The nanobody covered a mostly helical patch of shikimate kinase, where exposed alanine, proline and leucine side chains lay among charged and polar neighbours. Every structure and outcome described here was computed, and none rests on a binding measurement.

Target sequence: MADERNNIVLIGMPGAGKSTIGVLLAKQLAKNFVDTDVIIQSVEGRTLQHIVDHEGHLALRAIEERELTQLSLSNHIIATGGSAAYSERAMAALRRNGVIVYLKVGYPTLARRVTNLGSRGIAKAAHQTLADVFAERIPLYEQHADIVIDCDSLNQEQIVESICTALGNHPHRQ

Starting nanobody, numbered sequentially rather than by an antibody scheme: QVQLQESGGGLVQPGGSLRLSCAASGTISSNNVMGWYRQAPGKERELVASINRDGSAYYAESVEGRFTISRDNVKNTLYLQMNSLKPEDTAMYYCRDFESDSWGQGTQVTVSS

Modelled complex:
Amino acid sequence: MADERNNIVLIGMPGAGKSTIGVLLAKQLAKNFVDTDVIIQSVEGRTLQHIVDHEGHLALRAIEERELTQLSLSNHIIATGGSAAYSERAMAALRRNGVIVYLKVGYPTLARRVTNLGSRGIAKAAHQTLADVFAERIPLYEQHADIVIDCDSLNQEQIVESICTALGNHPHRQ
Amino acid sequence: QVQLQESGGGLVQPGGSLRLSCAASGTISSNNVMGWYRQAPGKERELVASINRDGSAYYAESVEGRFTISRDNVKNTLYLQMNSLKPEDTAMYYCRDFESDSWGQGTQVTVSS
């Protein structure tokens, strides 16, 4: 009864597999799935890149904070954008109705996946290295996580199983 | 703006220890992450460690287990305790505040026999 509307919120770096794992987890647990970047784009009627290009990165973070703080979802897997963890308010709102799961992937693995995915425009366009983004965001993901899953040595099925096991054993630690 | 001033560098033998400090002043965000970078001669600057206000930290693989990053939020000071130093750790060490993209001027660490 007390957990009927328990959301599962996935956080982690771009390339951590949040969307893929989220869909698999949703199938396993009979939950709905949303990607918060899609919600933001739909509400704004613009792509995230359009917002950044015309209003800047901080404007996007403010929009993200607003939209995530206002979410009223139940029985969902919520895959967040990589920058959601910058907002204390958004993360607190998501935690109120859900468990925060950090999909932890080491830097060498992320560096290979970004290169293999062919997303060269992201690294080039930002003038930021992946290492810089990693260094800034990892402490924020660790801060907000209720559950941390070390994904480096696991395949997708093993990751989903690990999440389910952790959720079943989670005592709602505070 | 954030101003950063490093100190604590020096010459040390392999296996030795040093503690770096970075005093931060100015407008400091409530959600700031701070970090240490290093740059050896002829090499690109590389991340060493980073830490948020709650003390959650990330370490580069090359220093994990040997270095400890910490911070004092009352004094706005960032620390790097460096143990088991190796010649490969010889570099200029820089403090960074990520949100403001501010850097200190650096402090030299030299590890040699």
């Amino acid at each position: 009864m007390a957990d009927e509307r328990n959301n599962i919120v996935l956080i982690g770096m771009p390339g951590a597999g949040k969307s893929t794992i989220g869909v698999l987890l949703a199938k396993q647990l009979a939950k709905n799935f949303v990607d918060t970047d899609v919600i933001i784009q739909s509400v704004e009627g613009r792509t995230l890149q359009h917002i950044v290009d015309h209003e800047g990165h901080l404007a996007l973070r403010a929009i993200e904070e607003r939209e995530l703080t206002q979410l009223s979802l139940s029985n969902h897997i919520i895959a967040t954008g990589g920058s959601a963890a910058y907002s204390e308010r958004a993360m607190a709102a998501l935690r109120r109705n859900g468990v925060i799961v950090y999909l932890k992937v080491g830097y060498p693995t992320l560096a290979r996946r970004v290169t293999n995915l062919g997303s060269r425009g992201i690294a080039k366009a930002a003038h930021q290295t992946l290492a810089d983004v990693f260094a800034e965001r990892i402490p924020l993901y660790e801060q907000h996580a209720d559950i941390v899953i070390d994904c480096d040595s696991l395949n997708q099925e093993q990751i989903v199983e690990s999440i389910c096991t952790a959720l079943g054993n989670h005592p709602h630690r505070q | 703006q954030v101003q950063l001033q490093e100190s604590g560098g020096g010459l040390v033998q392999p296996g030795g220890s040093l503690r770096l400090s970075c005093a931060a002043s100015g407008t400091i965000s409530s959600n700031n992450v701070m970090g240490w970078y290093r740059q050896a001669p002829g090499k690109e600057r590389e991340l060493v460690a980073s830490i948020n206000r709650d003390g959650s930290a990330y370490y580069a693989e090359s220093v994990e287990g040997r270095f400890t990053i910490s911070r004092d939020n009352v004094k706005n000071t960032l620390y790097l305790q460096m143990n088991s130093l190796k010649p490969e750790d010889t570099a200029m060490y820089y403090c960074r505040d990520f949100e403001s993209d501010s850097w200190g001027q650096g402090t030299q660490v030299t590890v040699s026999s």

In the starting design, the first reference, CDR2 residues S50, N52, D54, S56 and Y58 lined the target between F134 and Q143. Binder V33 rested on target L140, L47 and F98 met target A135, and Y37 and R96 engaged target D132. Each trial edited the reference, the best nanobody so far, and was compared with it.

Trial 1, S50T with Y58G, gave a large predicted loss. S50 had hydrogen-bonded to the backbone of target A135, while Y58 had covered target F134, I138 and P139. The variant could not be placed reliably. Removing the ring plausibly uncovered this nonpolar patch, although threonine's extra methyl may also have interfered.

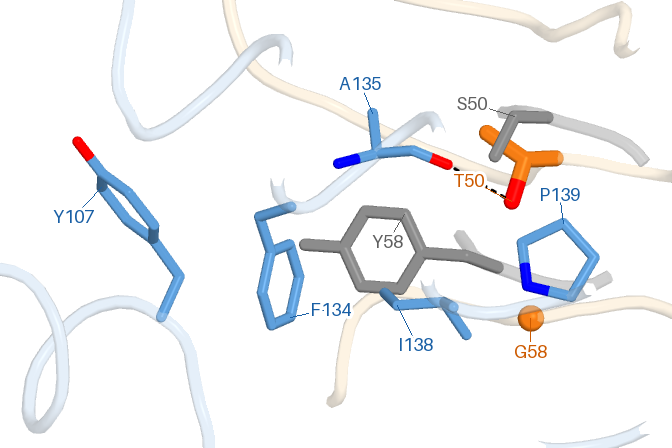
Y58G and S50T near target F134, A135, I138 and P139, with old side chains gray, new ones orange and target residues blue. Only one of the repeated predictions is pictured each time, with dashes for its possible hydrogen bonds; the text goes by what most predictions agree on, which may be fewer bonds.

In trial 2, N31H, S56T and Y58R were strongly disfavored by the calculation. N31 had bonded to the backbone of target Y86, and S56 had touched target P139. No dependable pose emerged, but a flexible, charged arginine was probably a poor substitute for a ring lying on hydrocarbon.

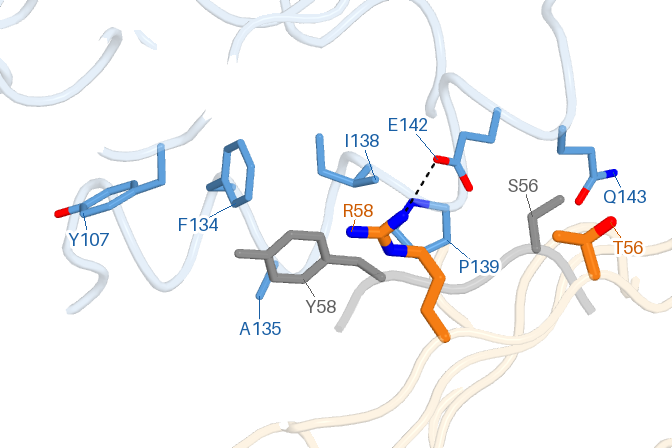
Y58R and S56T beside target F134, I138 and P139.

Computed binding went down sharply with V33M, I51V, N52I and E99H in trial 3. I51 and E99 had only grazed the target, whereas N52 had hydrogen-bonded to target Q143 and the P139 backbone. Isoleucine's side chain cannot make such bonds, and methionine may have crowded target L140, though the new geometry was uncertain.

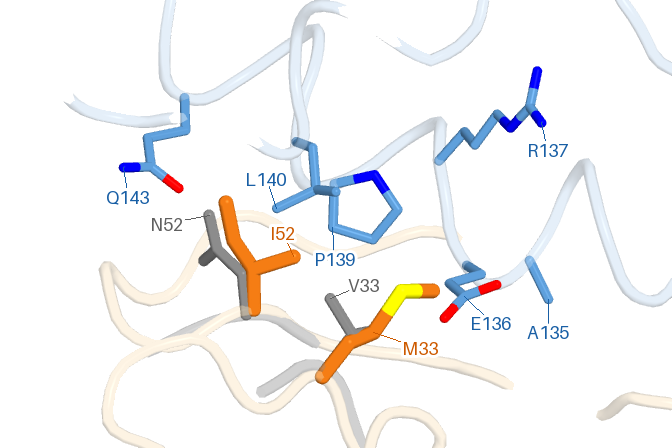
V33M and N52I, overlaid on the reference pose, near target P139, L140 and Q143.

Trial 4 combined S50L, S56T and Y58D, and the predicted effect was strongly negative. Leucine removed the hydroxyl facing target A135, and aspartate put a charge where tyrosine had covered nonpolar residues. Either could explain why the binder found no convincing position.

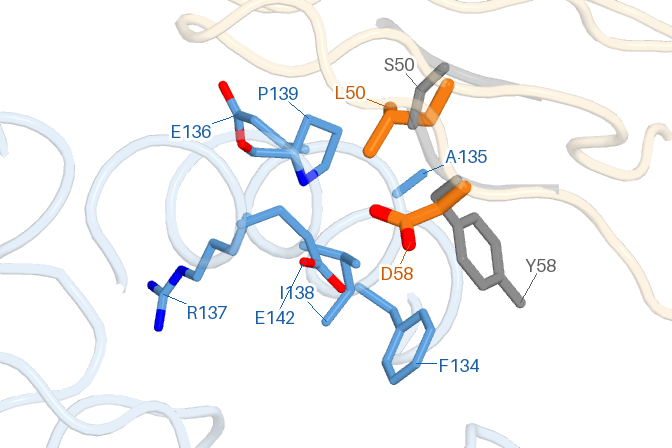
Y58D and S50L, overlaid on the reference pose, near target F134, A135 and P139.

N31R, V33L, I51M and Y58I, in trial 5, also produced a large predicted loss, with no trustworthy complex. Position 58 stayed hydrophobic, hinting that ring shape mattered against target F134, I138 and P139. However, the contacts of N31 with target Y86 and V33 with target L140 were also at stake.

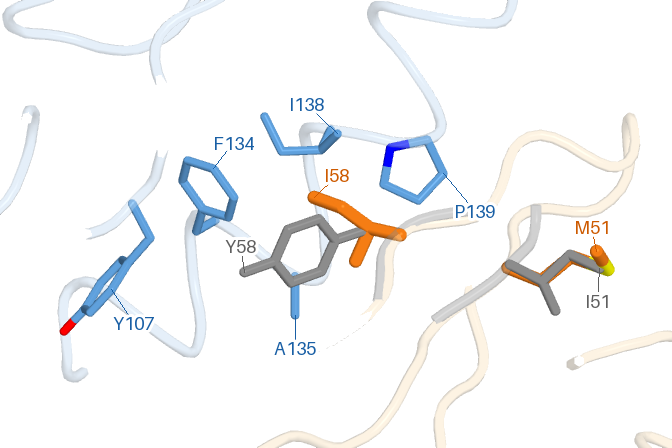
Y58I and I51M, overlaid on the reference pose, near target F134, I138 and P139.

Trial 6 introduced N31S, S56Y, F98I and E99Q and gave a large predicted gain. The binder shifted on the target. Whereas E99 had only brushed target R61 and E136, Q99 hydrogen-bonded to target E88 and the Y86 backbone, lay against Y86 and L140, and used its own backbone to bond to R61. A neutral amide, able to donate hydrogen bonds, probably suited a site flanked by glutamates better than another carboxylate. Y56 spread across target I138, P139 and E142, where serine had reached only the proline. I98 met target Y86 and E136 instead of A135 and E136, and position 31 exchanged its bond to target Y86 for one from its backbone to target Q143.

Elsewhere, binder R53 gained a salt bridge to target E88 and a backbone bond to Q143, and V33 reached target P139. Binder Y37 and N52 lost their bonds to target D132 and Q143, respectively, and S50 drew away from target A135. No single edit could be credited, and all four entered the new reference.

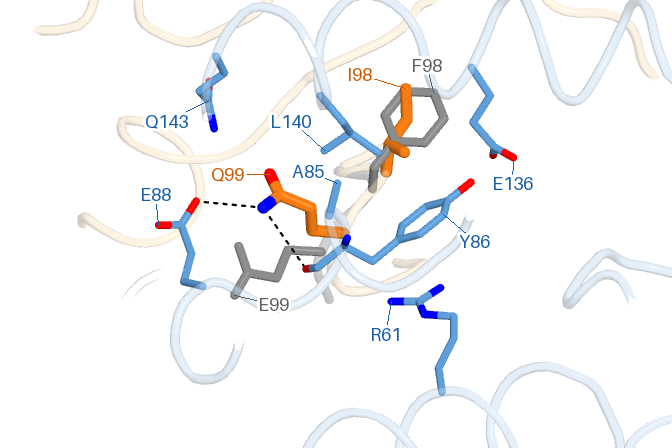
E99Q and F98I, with the old binder overlaid on the new pose, near target R61, Y86, E88 and E136.

The calculation strongly disfavored V33S, N52G, R96P and D101S in trial 7. V33 and N52 had both pressed on target P139, R96 now paired with target E136, and D101 touched target L58. The variant's placement was unresolved, perhaps because it gave up packing and a salt bridge while proline constrained the base of CDR3.

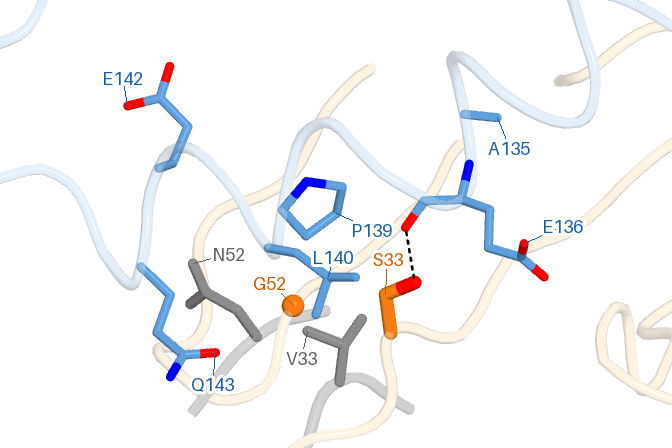
V33S and N52G near target P139, L140 and Q143.

With N52L and R53Y in trial 8, computed binding fell steeply. No reliable pose remained. Leucine could not replace the amide's bond to the target P139 backbone, nor tyrosine the salt bridge to target E88, suggesting that bulk did not compensate for polar pairing.

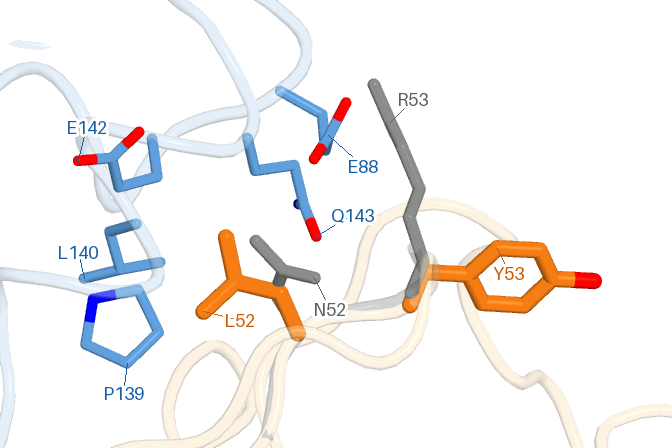
N52L and R53Y, overlaid on the reference pose, near target E88, P139 and Q143.

Trial 9, comprising Y56N, Y58N and Q99N, had a strongly negative predicted effect. N56 still touched target E142 but lost I138 and P139. N58 kept target P139 and bonded to the A135 backbone, but left F134. N99, one methylene shorter than glutamine, retained the bonds to target R61 and Y86 while losing the E88 bond and the packing against Y86 and L140. The shorter side chains apparently lacked the reach to cover the site.

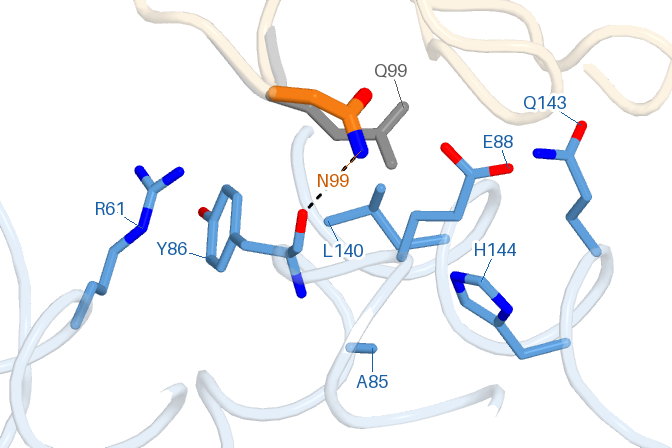
Q99N among target R61, Y86, E88 and L140.

In trial 10, S29F and A57T were favored by the calculation, and both were carried forward. Neither position contacted the target consistently, before or after. Binder Q99 gained a hydrogen bond to target Q143, while Y58 lost its packing against target P139. An indirect effect on loop shape was possible, but the contacts did not explain the result.

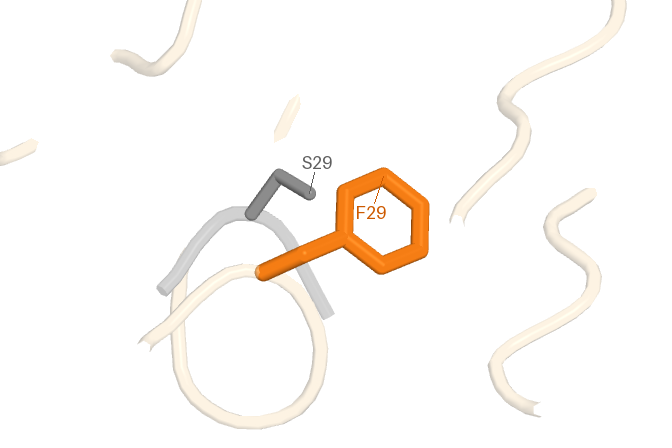
S29F, with no target residue close enough to be drawn.

A large predicted loss followed N32H, V33F, Y56V and Q99R in trial 11, and no credible pose was found. N32 had been peripheral, but phenylalanine may have overfilled the space beside target P139 and L140, and valine offered target I138 less surface than tyrosine. Arginine also replaced a well-connected amide with a positive charge near target R61.

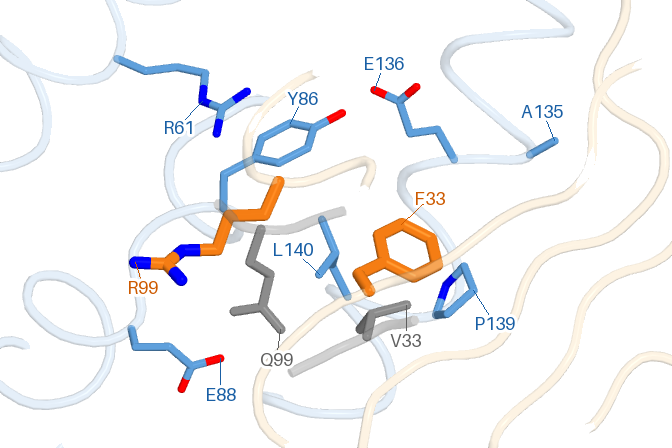
Q99R and V33F near target R61, E88, P139 and L140.

Trial 12 made R53K, R96E and D101N, and computed binding went far down. The binder could not be positioned with confidence. Charge reversal at position 96 probably turned attraction to target E136 into repulsion, although lysine might also have paired less well with target E88, and the contact with target L58 might have changed.

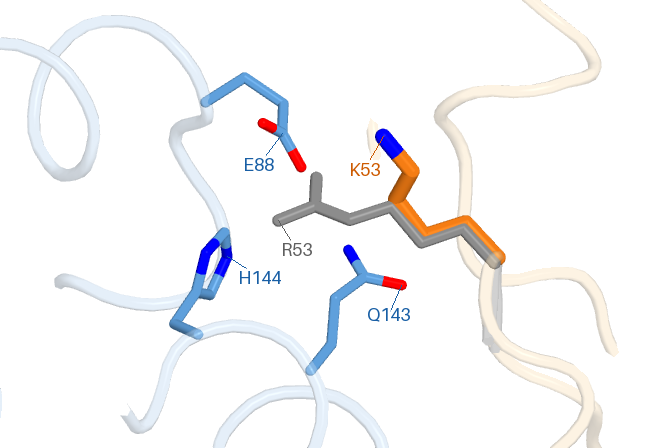
R53K, overlaid on the reference pose, near target E88, Q143 and H144.

For R53S and S100T in trial 13, the predicted effect was again strongly negative. S53 still hydrogen-bonded to target Q143, but the packing on that residue and the salt bridge to E88 disappeared. Position 100 had no stable contact in either form. The arginine therefore seemed valuable despite its proximity to the like charge of target R95.

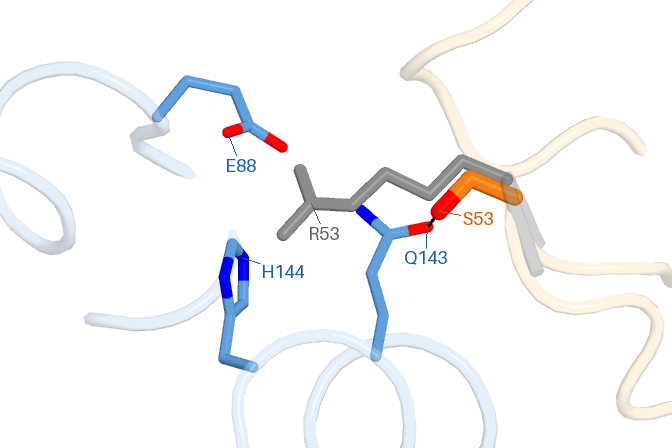
R53S beside target E88, Q143 and H144.

S50D and Y56G were heavily disfavored by the calculation in trial 14, leaving no well-defined complex. Glycine removed the ring that had covered target I138, P139 and E142. S50 had only skimmed target P139, but a carboxylate there may have been costly to bury.

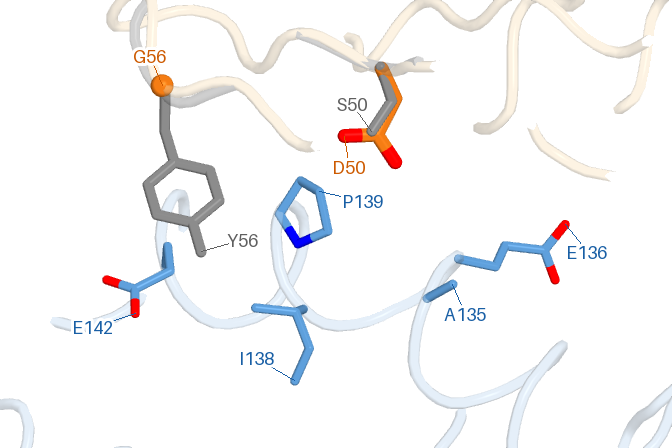
Y56G and S50D, overlaid on the reference pose, near target I138, P139 and E142.

Trial 15 brought together S31T, N52Y, Y58F and I98V, for a large predicted loss and an uncertain pose. S31, Y58 and I98, which had met target Q143, A135 and the Y86 and E136 pair, respectively, changed conservatively. N52Y was the likeliest cause, since it put a bulky ring where a small amide had bonded to the target P139 backbone, but it was not tested alone.

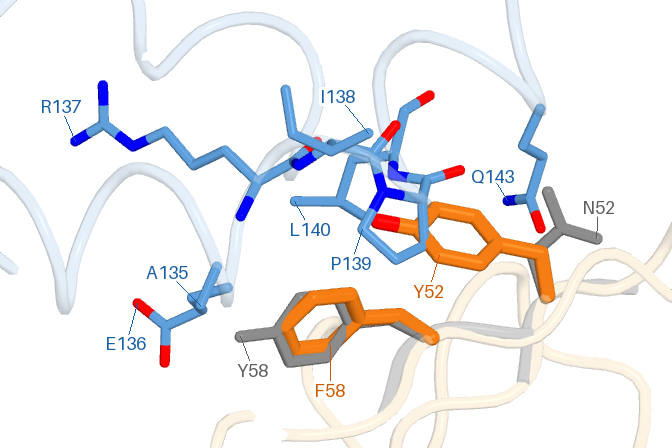
N52Y and Y58F, overlaid on the reference pose, near target A135, P139 and Q143.

Computed binding went up with D54R, Y56F and S100T in trial 16, and all three were kept. D54 had scarcely reached target Q143, whereas R54 lay against it and hydrogen-bonded to the backbones of target E142, Q143 and A145. Arginine's length and multiple donors plausibly suited the carbonyls at this helix end, despite target R95 nearby. F56 preserved the contacts with target I138, P139 and E142, suggesting that the hydroxyl was dispensable. T100, like serine, made no lasting contact, and its presence here further implicated R53S in trial 13.

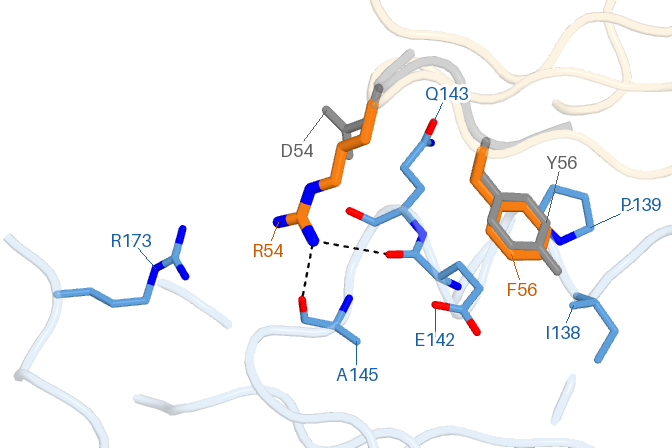
Y56F and D54R near target I138, P139, E142, Q143 and A145.

This design was the best overall, with a confidently modelled interface and a large predicted gain over the start. It carried S29F, N31S, D54R, S56F, A57T, F98I, E99Q and S100T.

Final sequence: QVQLQESGGGLVQPGGSLRLSCAASGTIFSSNVMGWYRQAPGKERELVASINRRGFTYYAESVEGRFTISRDNVKNTLYLQMNSLKPEDTAMYYCRDIQTDSWGQGTQVTVSS

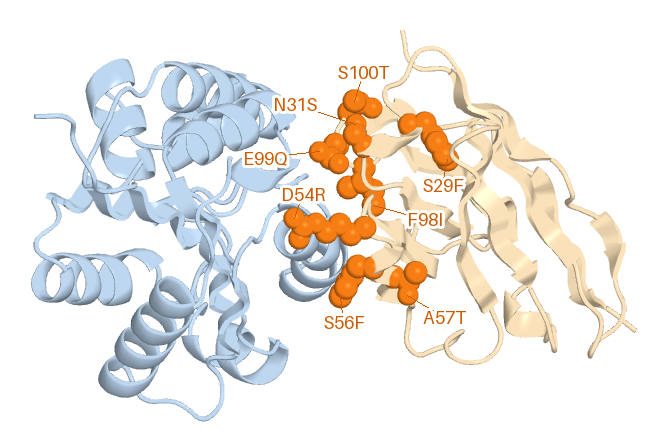
The whole final complex, with the target pale blue, the binder pale orange and side chains that differ from the start as orange spheres.

Taken together, the predictions favored a binder that covered target I138, P139 and L140 with nonpolar groups and surrounded them with polar pairings. On the binder, this meant a compact valine at 33, an aromatic ring at 56 and asparagine at 52 for the target backbone. It also meant arginines at 53, 54 and 96, facing target E88, the helix end and E136, respectively, and a neutral glutamine at 99 long enough to reach target E88. Every variant that replaced binder Y58 was disfavored, although its final contact was limited to target A135. The predictions argued against shrinking the rings at 56 and 58, adding bulk at 33 or 52, removing the charge at 53, or placing acids at 50, 58 or 96. Because edits always came in groups, each of these positional preferences remained an inference.